A minibinder for the tail terminator from Oxalobacteraceae

A tryptophan lies on one strand of the tail terminator from Oxalobacteraceae, amid acidic side chains and flanking loops. This site is the target of a 74-residue helical minibinder. All structures and outcomes are computational, with each verdict resting on a predicted complex and none on an assay.

Target sequence: MTSAFLKITAAIVAKLGSSADIGVRIYQARDRAIPEAEPAAINVQFDGGLPTRGAILGAPVDWDSRFVIELYVRTNTETPDAAVDPLLIAVYREMASDPSLGGLTTDIGEPVIDAEYSSEGKKTGWVRMTYPVQHRTTNMTLE

Starting binder: SEERRERLAREMRELAKDPRLRELAYDRMQPFMPKDDAKASSDASELIERNVDYFAENMPKLLEWIIERLRRLR

In silico complex, binder last:
């Protein structure tokens, strides 16, 4: 038995992992350090959701959920924003390519994007893409 | 701002008192640490303490995000 939230998270991880244009390790709710040999990585995690109950008794519950995709880069040769840009473009394209996510979701909206860069020592970039996702669960379950 | 920076550093230090949250904090901060501290020390408490002010000054959005996520786990 698996919640809709975990199913959607795993489906996003799988979709990004199958992309030829991404090619970096993708973590699901990362719980460990990123090895120094990996100059770029992605993390995907559920960030929360707001339910709306239908008017009809026994109706499915509608959710407006948030899923975060974090992009990490470390570079010596480019500005950090230039280093992360190919991943940003590729992730955006993959998320836009199937708004139903193979039938798991009703829609995937436009992401809120935040970024921070540092050049103290190693050049690093962090981008957080927060996707709004509309989906449903059956009445009285999270499935 | 100086007030935000001091608040974030204080909050991370408070979270790091719990050994489980401390290890998770380290894992999330490690990719962005400016020095190769992870190779030099296995003590997450020391590594966080040496780097928290750097993060509060240079990557406050990331630090705030880490703090927010860790608070949900308490």
């Amino acid at each position: 038995m698996t919640s809709a939230f975990l199913k959607i998270t795993a489906a996003i991880v799988a979709k990004l992992g199958s992309s030829a244009d991404i090619g970096v390790r993708i973590y699901q709710a990362r719980d460990r350090a990123i090895p120094e040999a990996e100059p770029a990585a992605i993390n995907v995690q559920f960030d929360g959701g707001l339910p709306t109950r239908g008017a009809i008794l026994g109706a499915p519950v509608d959710w407006d959920s948030r899923f975060v995709i974090e992009l990490y880069v470390r570079t010596n040769t480019e500005t950090p924003d230039a280093a992360v840009d190919p991943l940003l473009i590729a992730v955006y394209r993959e998320m836009a390519s199937d708004p139903s996510l193979g039938g798991l979701t009703t829609d995937i909206g436009e992401p809120v994007i935040d970024a921070e860069y540092s050049s103290e020592g190693k050049k690093t970039g962090w981008v957080r893409m927060t996707y709004p996702v509309q989906h449903r669960t059956t009445n009285m379950t999270l499935e | 701002s100086e007030e935000r920076r001091e608040r974030l550093a204080r909050e991370m230090r408070e979270l790091a008192k719990d050994p489980r949250l401390r290890e998770l904090a380290y894992d999330r901060m490690q990719p962005f640490m400016p020095k190769d501290d992870a190779k030099a020390s296995s003590d997450a408490s020391e590594l966080i303490e040496r780097n928290v002010d750097y993060f509060a000054e240079n990557m406050p959005k990331l630090l705030e995000w880490i703090i927010e996520r860790l608070r949900r786990l308490r």

Each variant makes replacements in the binder and is compared with the template, the best design so far.

1. M59K and K61R alter loop residue Met59, which rests on target Glu116 and Ser118, and Lys61, whose backbone hydrogen-bonds to that glutamate. The pair presumably makes the binder far inferior to the template. No reliable complex is predicted, so the cause is unclear, although position 59 may need nonpolar surface more than charge.

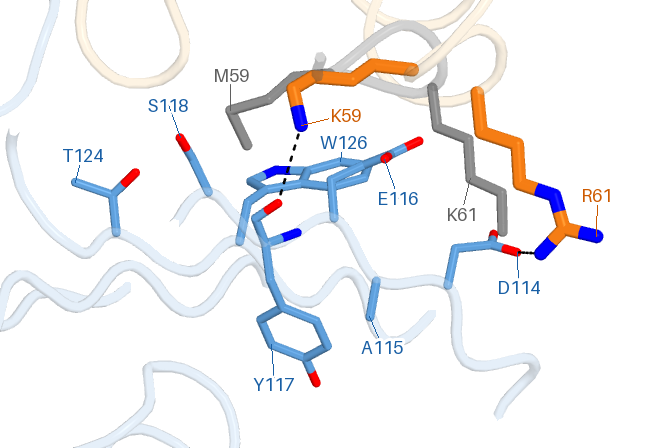
K61R and M59K near target Glu116, Ser118 and Trp126, with old side chains gray, new ones orange and target residues blue. Here and below, any dashes link polar atoms that lie close in one sampled model; some don't hold up in repeat predictions, and the text doesn't count them.

2. D27H, D36R and M59K replace Asp27, which lies against target Arg32, Asp36, which sits near the like charge of target Glu36, and Met59. With these, we expect looser binding. His27 extends across target Asp31 to Ala33, Arg36 finds no lasting partner, and Lys59 hydrogen-bonds to target Ser118 and Thr124. These bonds may not repay the loss of methionine packing.

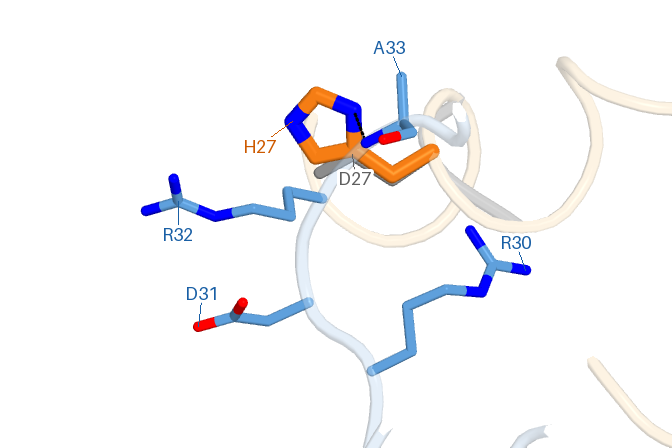
D27H beside target Arg30, Asp31, Arg32 and Ala33.

3. R28M, F32I and P34R remove Arg28, bonded to the backbone of target Arg30, Phe32, seated on target Tyr72, Thr124 and Trp126, and Pro34, against target Glu120. Together they make predicted binding much weaker, with no dependable placement of the binder. One possibility is that branched isoleucine cannot stand in for a flat ring among aromatic neighbors.

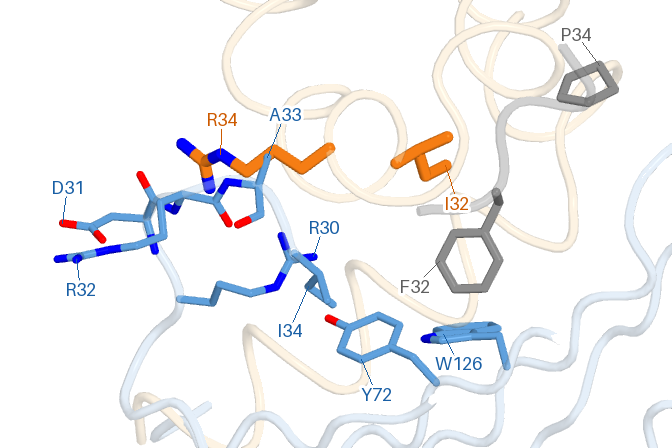
F32I and P34R with target Ile34, Tyr72 and Trp126.

4. D27E and M59R lengthen the acid beside target Arg32 and replace the methionine on target Glu116 and Ser118. Adding them should make binding weaker. Glu27 keeps the aspartate's contacts, while Arg59 trades packing for a hydrogen bond to target Thr124. This again suggests that a cation suits position 59 poorly, despite the nearby acid.

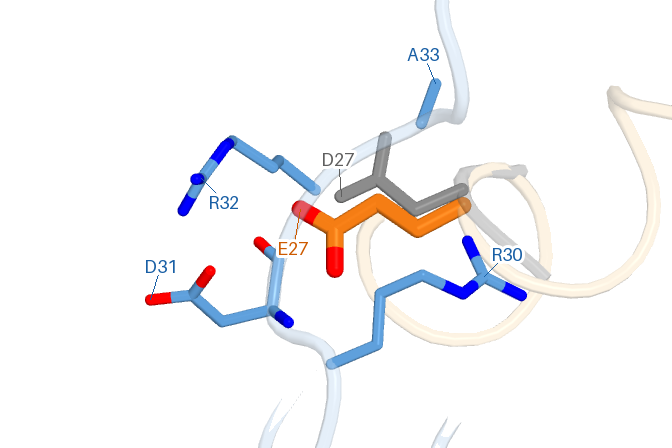
D27E beside target Arg30 to Ala33.

5. D27Y and Y54F change Asp27, on the target's Arg30 loop, and Tyr54 in helix 3, which hydrogen-bonds to target Ser118 and leans on Glu120. The binder is predicted to be superior, and it becomes the template. Tyr27 keeps the backbone bond to target Arg30 and covers Asp31, Arg32 and Ala33, while Phe54 loses the serine bond. Broader loop coverage plausibly helps, along with new contacts from binder Pro31 to target Tyr72 and Lys122.

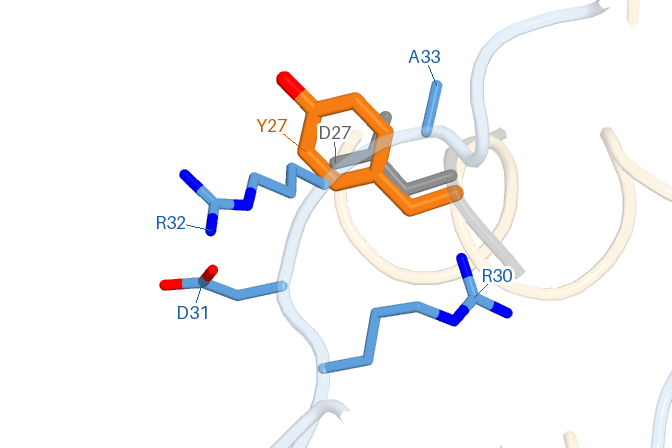
D27Y beside target Arg30, Asp31, Arg32 and Ala33.

6. F32L and N58E replace the ring on target Tyr72 and Trp126 and an asparagine that only grazes target Tyr117 and Glu120. Here the model points to far looser binding and finds no convincing arrangement. Leucine may fill the aromatic site poorly, or Glu58 may be repelled by the target's acids.

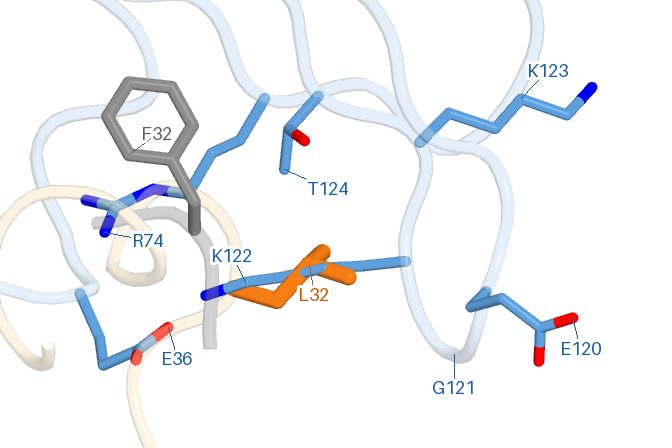
F32L with target Glu120, Lys122 and Thr124.

7. K35L and F54Y change a loop lysine that brushes target Lys122 and the phenylalanine on target Glu120. Predicted binding is essentially no different, and the template stays. Leu35 remains peripheral, while Tyr54 hydrogen-bonds to target Ser118 and the Glu120 backbone. The hydroxyl appears optional, perhaps because it bonds equally well to water.

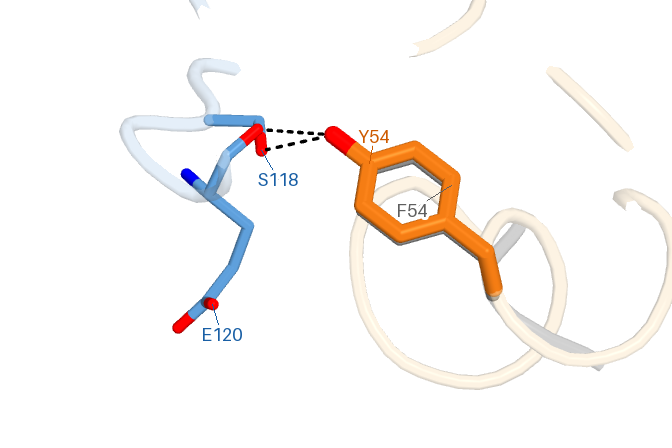
F54Y beside target Ser118 and Glu120.

8. F54Y, M59Y and P60A replace Phe54 on target Glu120, Met59 on target Glu116 and Ser118, and Pro60, which scarcely reaches that strand. Adding them should make binding tighter, and all three are carried forward. Tyr54 regains its serine bond. Tyr59 spreads over target Glu116 to Ser118 and Trp126 and hydrogen-bonds to Thr124 and the Ser118 backbone. Ala60, which has the amide hydrogen that proline lacks, bonds through its backbone to target Glu116, and binder Lys61 gains a salt bridge to target Asp114. Since F54Y appeared neutral earlier, the gain probably arises at 59, 60 or both.

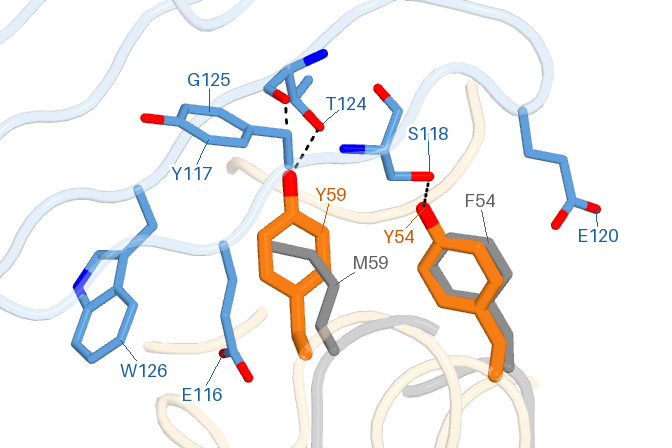
M59Y and F54Y with target Glu116, Ser118, Glu120, Thr124 and Trp126.

9. F32Y, S45A and L47Q add a hydroxyl to the ring on target Tyr72 and Trp126 and alter two helix 3 residues without stable target contacts. The binder is presumably far inferior to the template, and its position becomes uncertain. The hydroxyl may not fit, although the helix replacements could also disturb the fold.

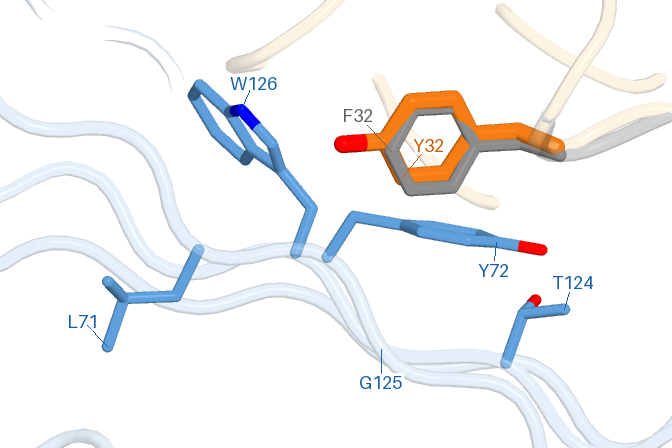
F32Y near target Tyr72, Thr124 and Trp126.

10. F32Y and A40S combine the same ring replacement with one at a loop alanine that makes no lasting target contact. We expect much looser binding, as no trustworthy complex emerges. The shared F32Y is the likeliest cause, suggesting little room for a polar tip there.

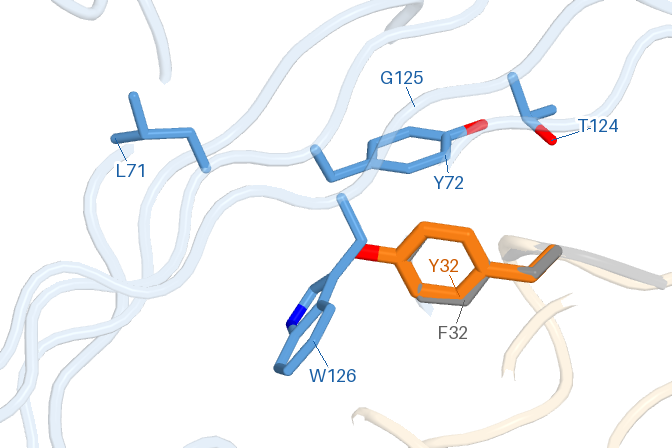
F32Y with target Leu71, Tyr72, Gly125 and Trp126.

11. Q30F, L62F and W65R replace Gln30, bonded to the backbone of target Ile34, Leu62, on target Trp126, and Trp65, which spans target Asp47, Val68, Trp126 and Arg128 and hydrogen-bonds to Glu70. They make predicted binding far weaker, leaving no credible docking. Losing the broad indole is a plausible reason, but it cannot be separated from the other replacements.

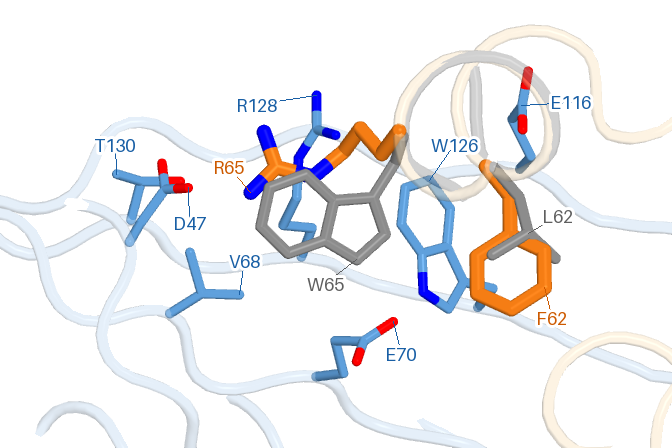
W65R and L62F with target Asp47, Val68, Glu70, Trp126 and Arg128.

12. R28K and R69N replace Arg28, paired with target Gln45 and Glu70, and Arg69, salt-bridged to target Asp47. Adding them should make binding tighter, and this variant becomes the template. Lys28 hardly reaches the target, and Asn69 hydrogen-bonds to target Gln45. Binder Trp65 now also rests on that glutamine, and Pro34 forms a backbone bond with target Lys122. With two salt bridges lost, the contacts do not readily explain the gain.

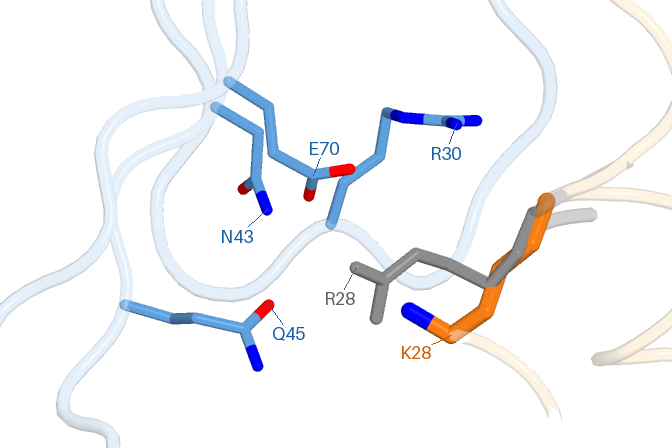
R28K near target Arg30, Gln45 and Glu70.

13. K35R and L62Y change the lysine skimming target Lys122 and the leucine on target Trp126. The binder is predicted to be on par with the template, which is retained. Arg35 holds no contact, while Tyr62 keeps the backbone bond to target Glu116, packs against Tyr72 and Trp126, and hydrogen-bonds to Arg30. These gains may be offset as binder Pro31 and Pro34 lose contacts with target Tyr72 and Lys122, respectively.

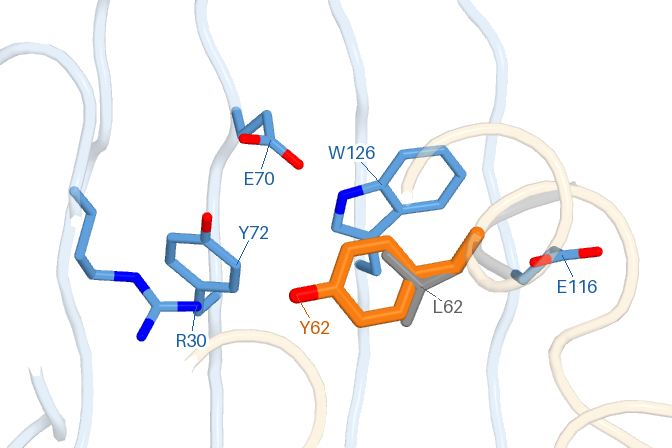
L62Y among target Arg30, Tyr72, Glu116 and Trp126.

14. Q30L and Y59Q remove the glutamine bonded to the target Ile34 backbone and the ring stretching from target Glu116 to Trp126. We expect far looser binding, with no well-defined complex. Leucine has no side-chain donor or acceptor and glutamine offers little flat surface, so both sites may suffer.

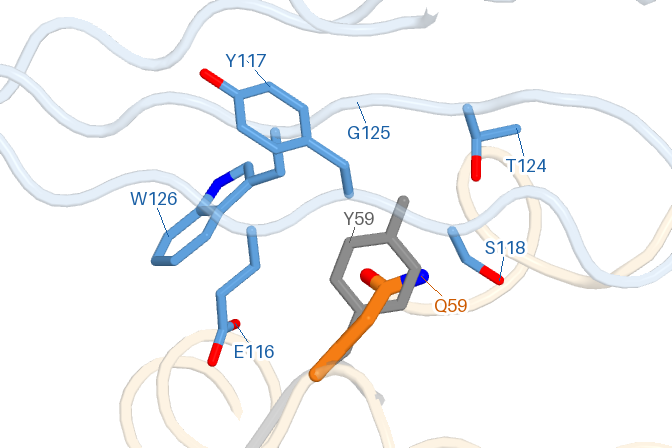
Y59Q with target Glu116, Ser118, Thr124 and Trp126.

15. D37R and R72Y replace a loop aspartate with no regular partner and the helix 4 arginine salt-bridged to target Asp47. They make modelled binding much weaker, and the binder cannot be placed with confidence. Removing the last salt bridge to that aspartate may be responsible, though the charge reversal at 37 could contribute.

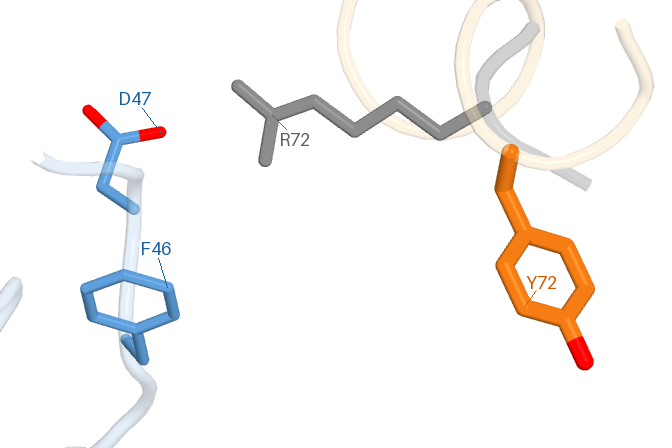
R72Y beside target Phe46 and Asp47.

16. L24R and P34R replace Leu24, lying on target Asp31, and Pro34, backbone-bonded to target Lys122. Adding them should make binding far weaker. Neither arginine engages the target, and the binder shifts, drawing Tyr27 off target Ala33 and Tyr54 off target Glu120. The leucine's packing or the proline's rigidity may help hold the original orientation.

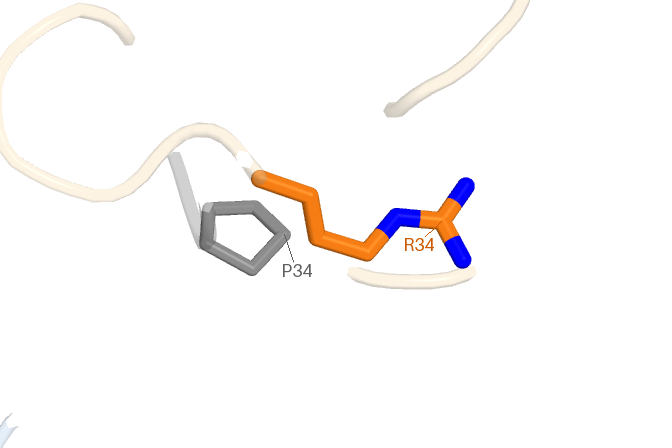
Close-up of P34R in the binder.

17. Y59Q and A60S replace the tyrosine on target Glu116 to Ser118, Thr124 and Trp126, and the alanine backbone-bonded to Glu116. The binder is presumably inferior to the template. Ser60 preserves that bond, but Gln59 makes only glancing contact, and binder Lys61 no longer packs against target Asp114 and Trp126. Loss of the ring is the likelier cause.

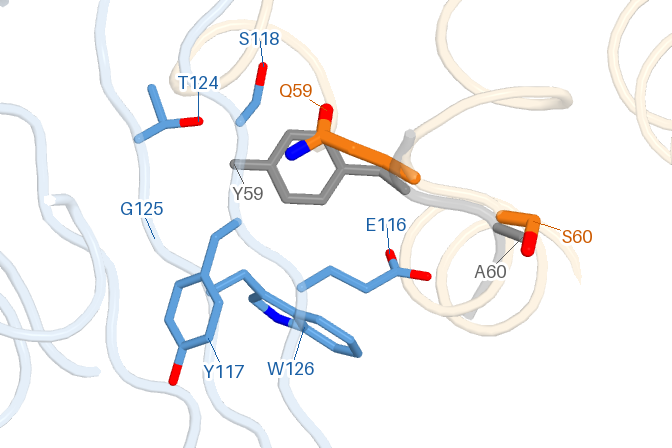
Y59Q and A60S with target Glu116, Ser118, Thr124 and Trp126.

The best design is variant 12, which carries D27Y, R28K, M59Y, P60A and R69N. It is predicted, with a confident interface, to bind far better than the starting binder.

Final binder: SEERRERLAREMRELAKDPRLRELAYYKMQPFMPKDDAKASSDASELIERNVDYFAENYAKLLEWIIENLRRLR

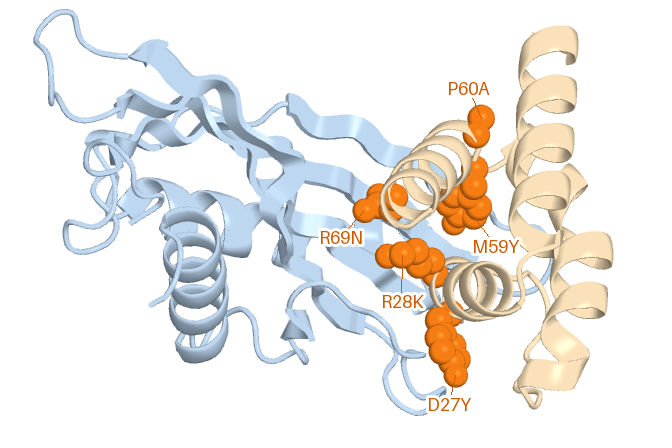
The final complex, with the target pale blue, the binder pale orange and side chains that differ from the start as orange spheres.

The predictions favor a binder that surrounds target Trp126 with Phe32, Tyr59, Leu62 and Trp65, although every replacement was tested alongside others. Position 32 appears to need phenylalanine, and 59 does best with a ring that both packs and hydrogen-bonds. Positions 54 and 62 are more tolerant, accepting phenylalanine and tyrosine, respectively. The backbone at 60 to 62 should bond to target Glu116, which favors a non-proline residue at 60.

Around this center, the favored design uses Tyr27 and Gln30 on the target's Arg30 to Ile34 loop, Lys61 at target Asp114, Asn69 at target Gln45 and Arg72 at target Asp47, and it keeps Leu24 and Pro34. The predictions argue against isoleucine, leucine or tyrosine at 32, against lysine, arginine or glutamine at 59, and against adding arginines merely because the site is acidic.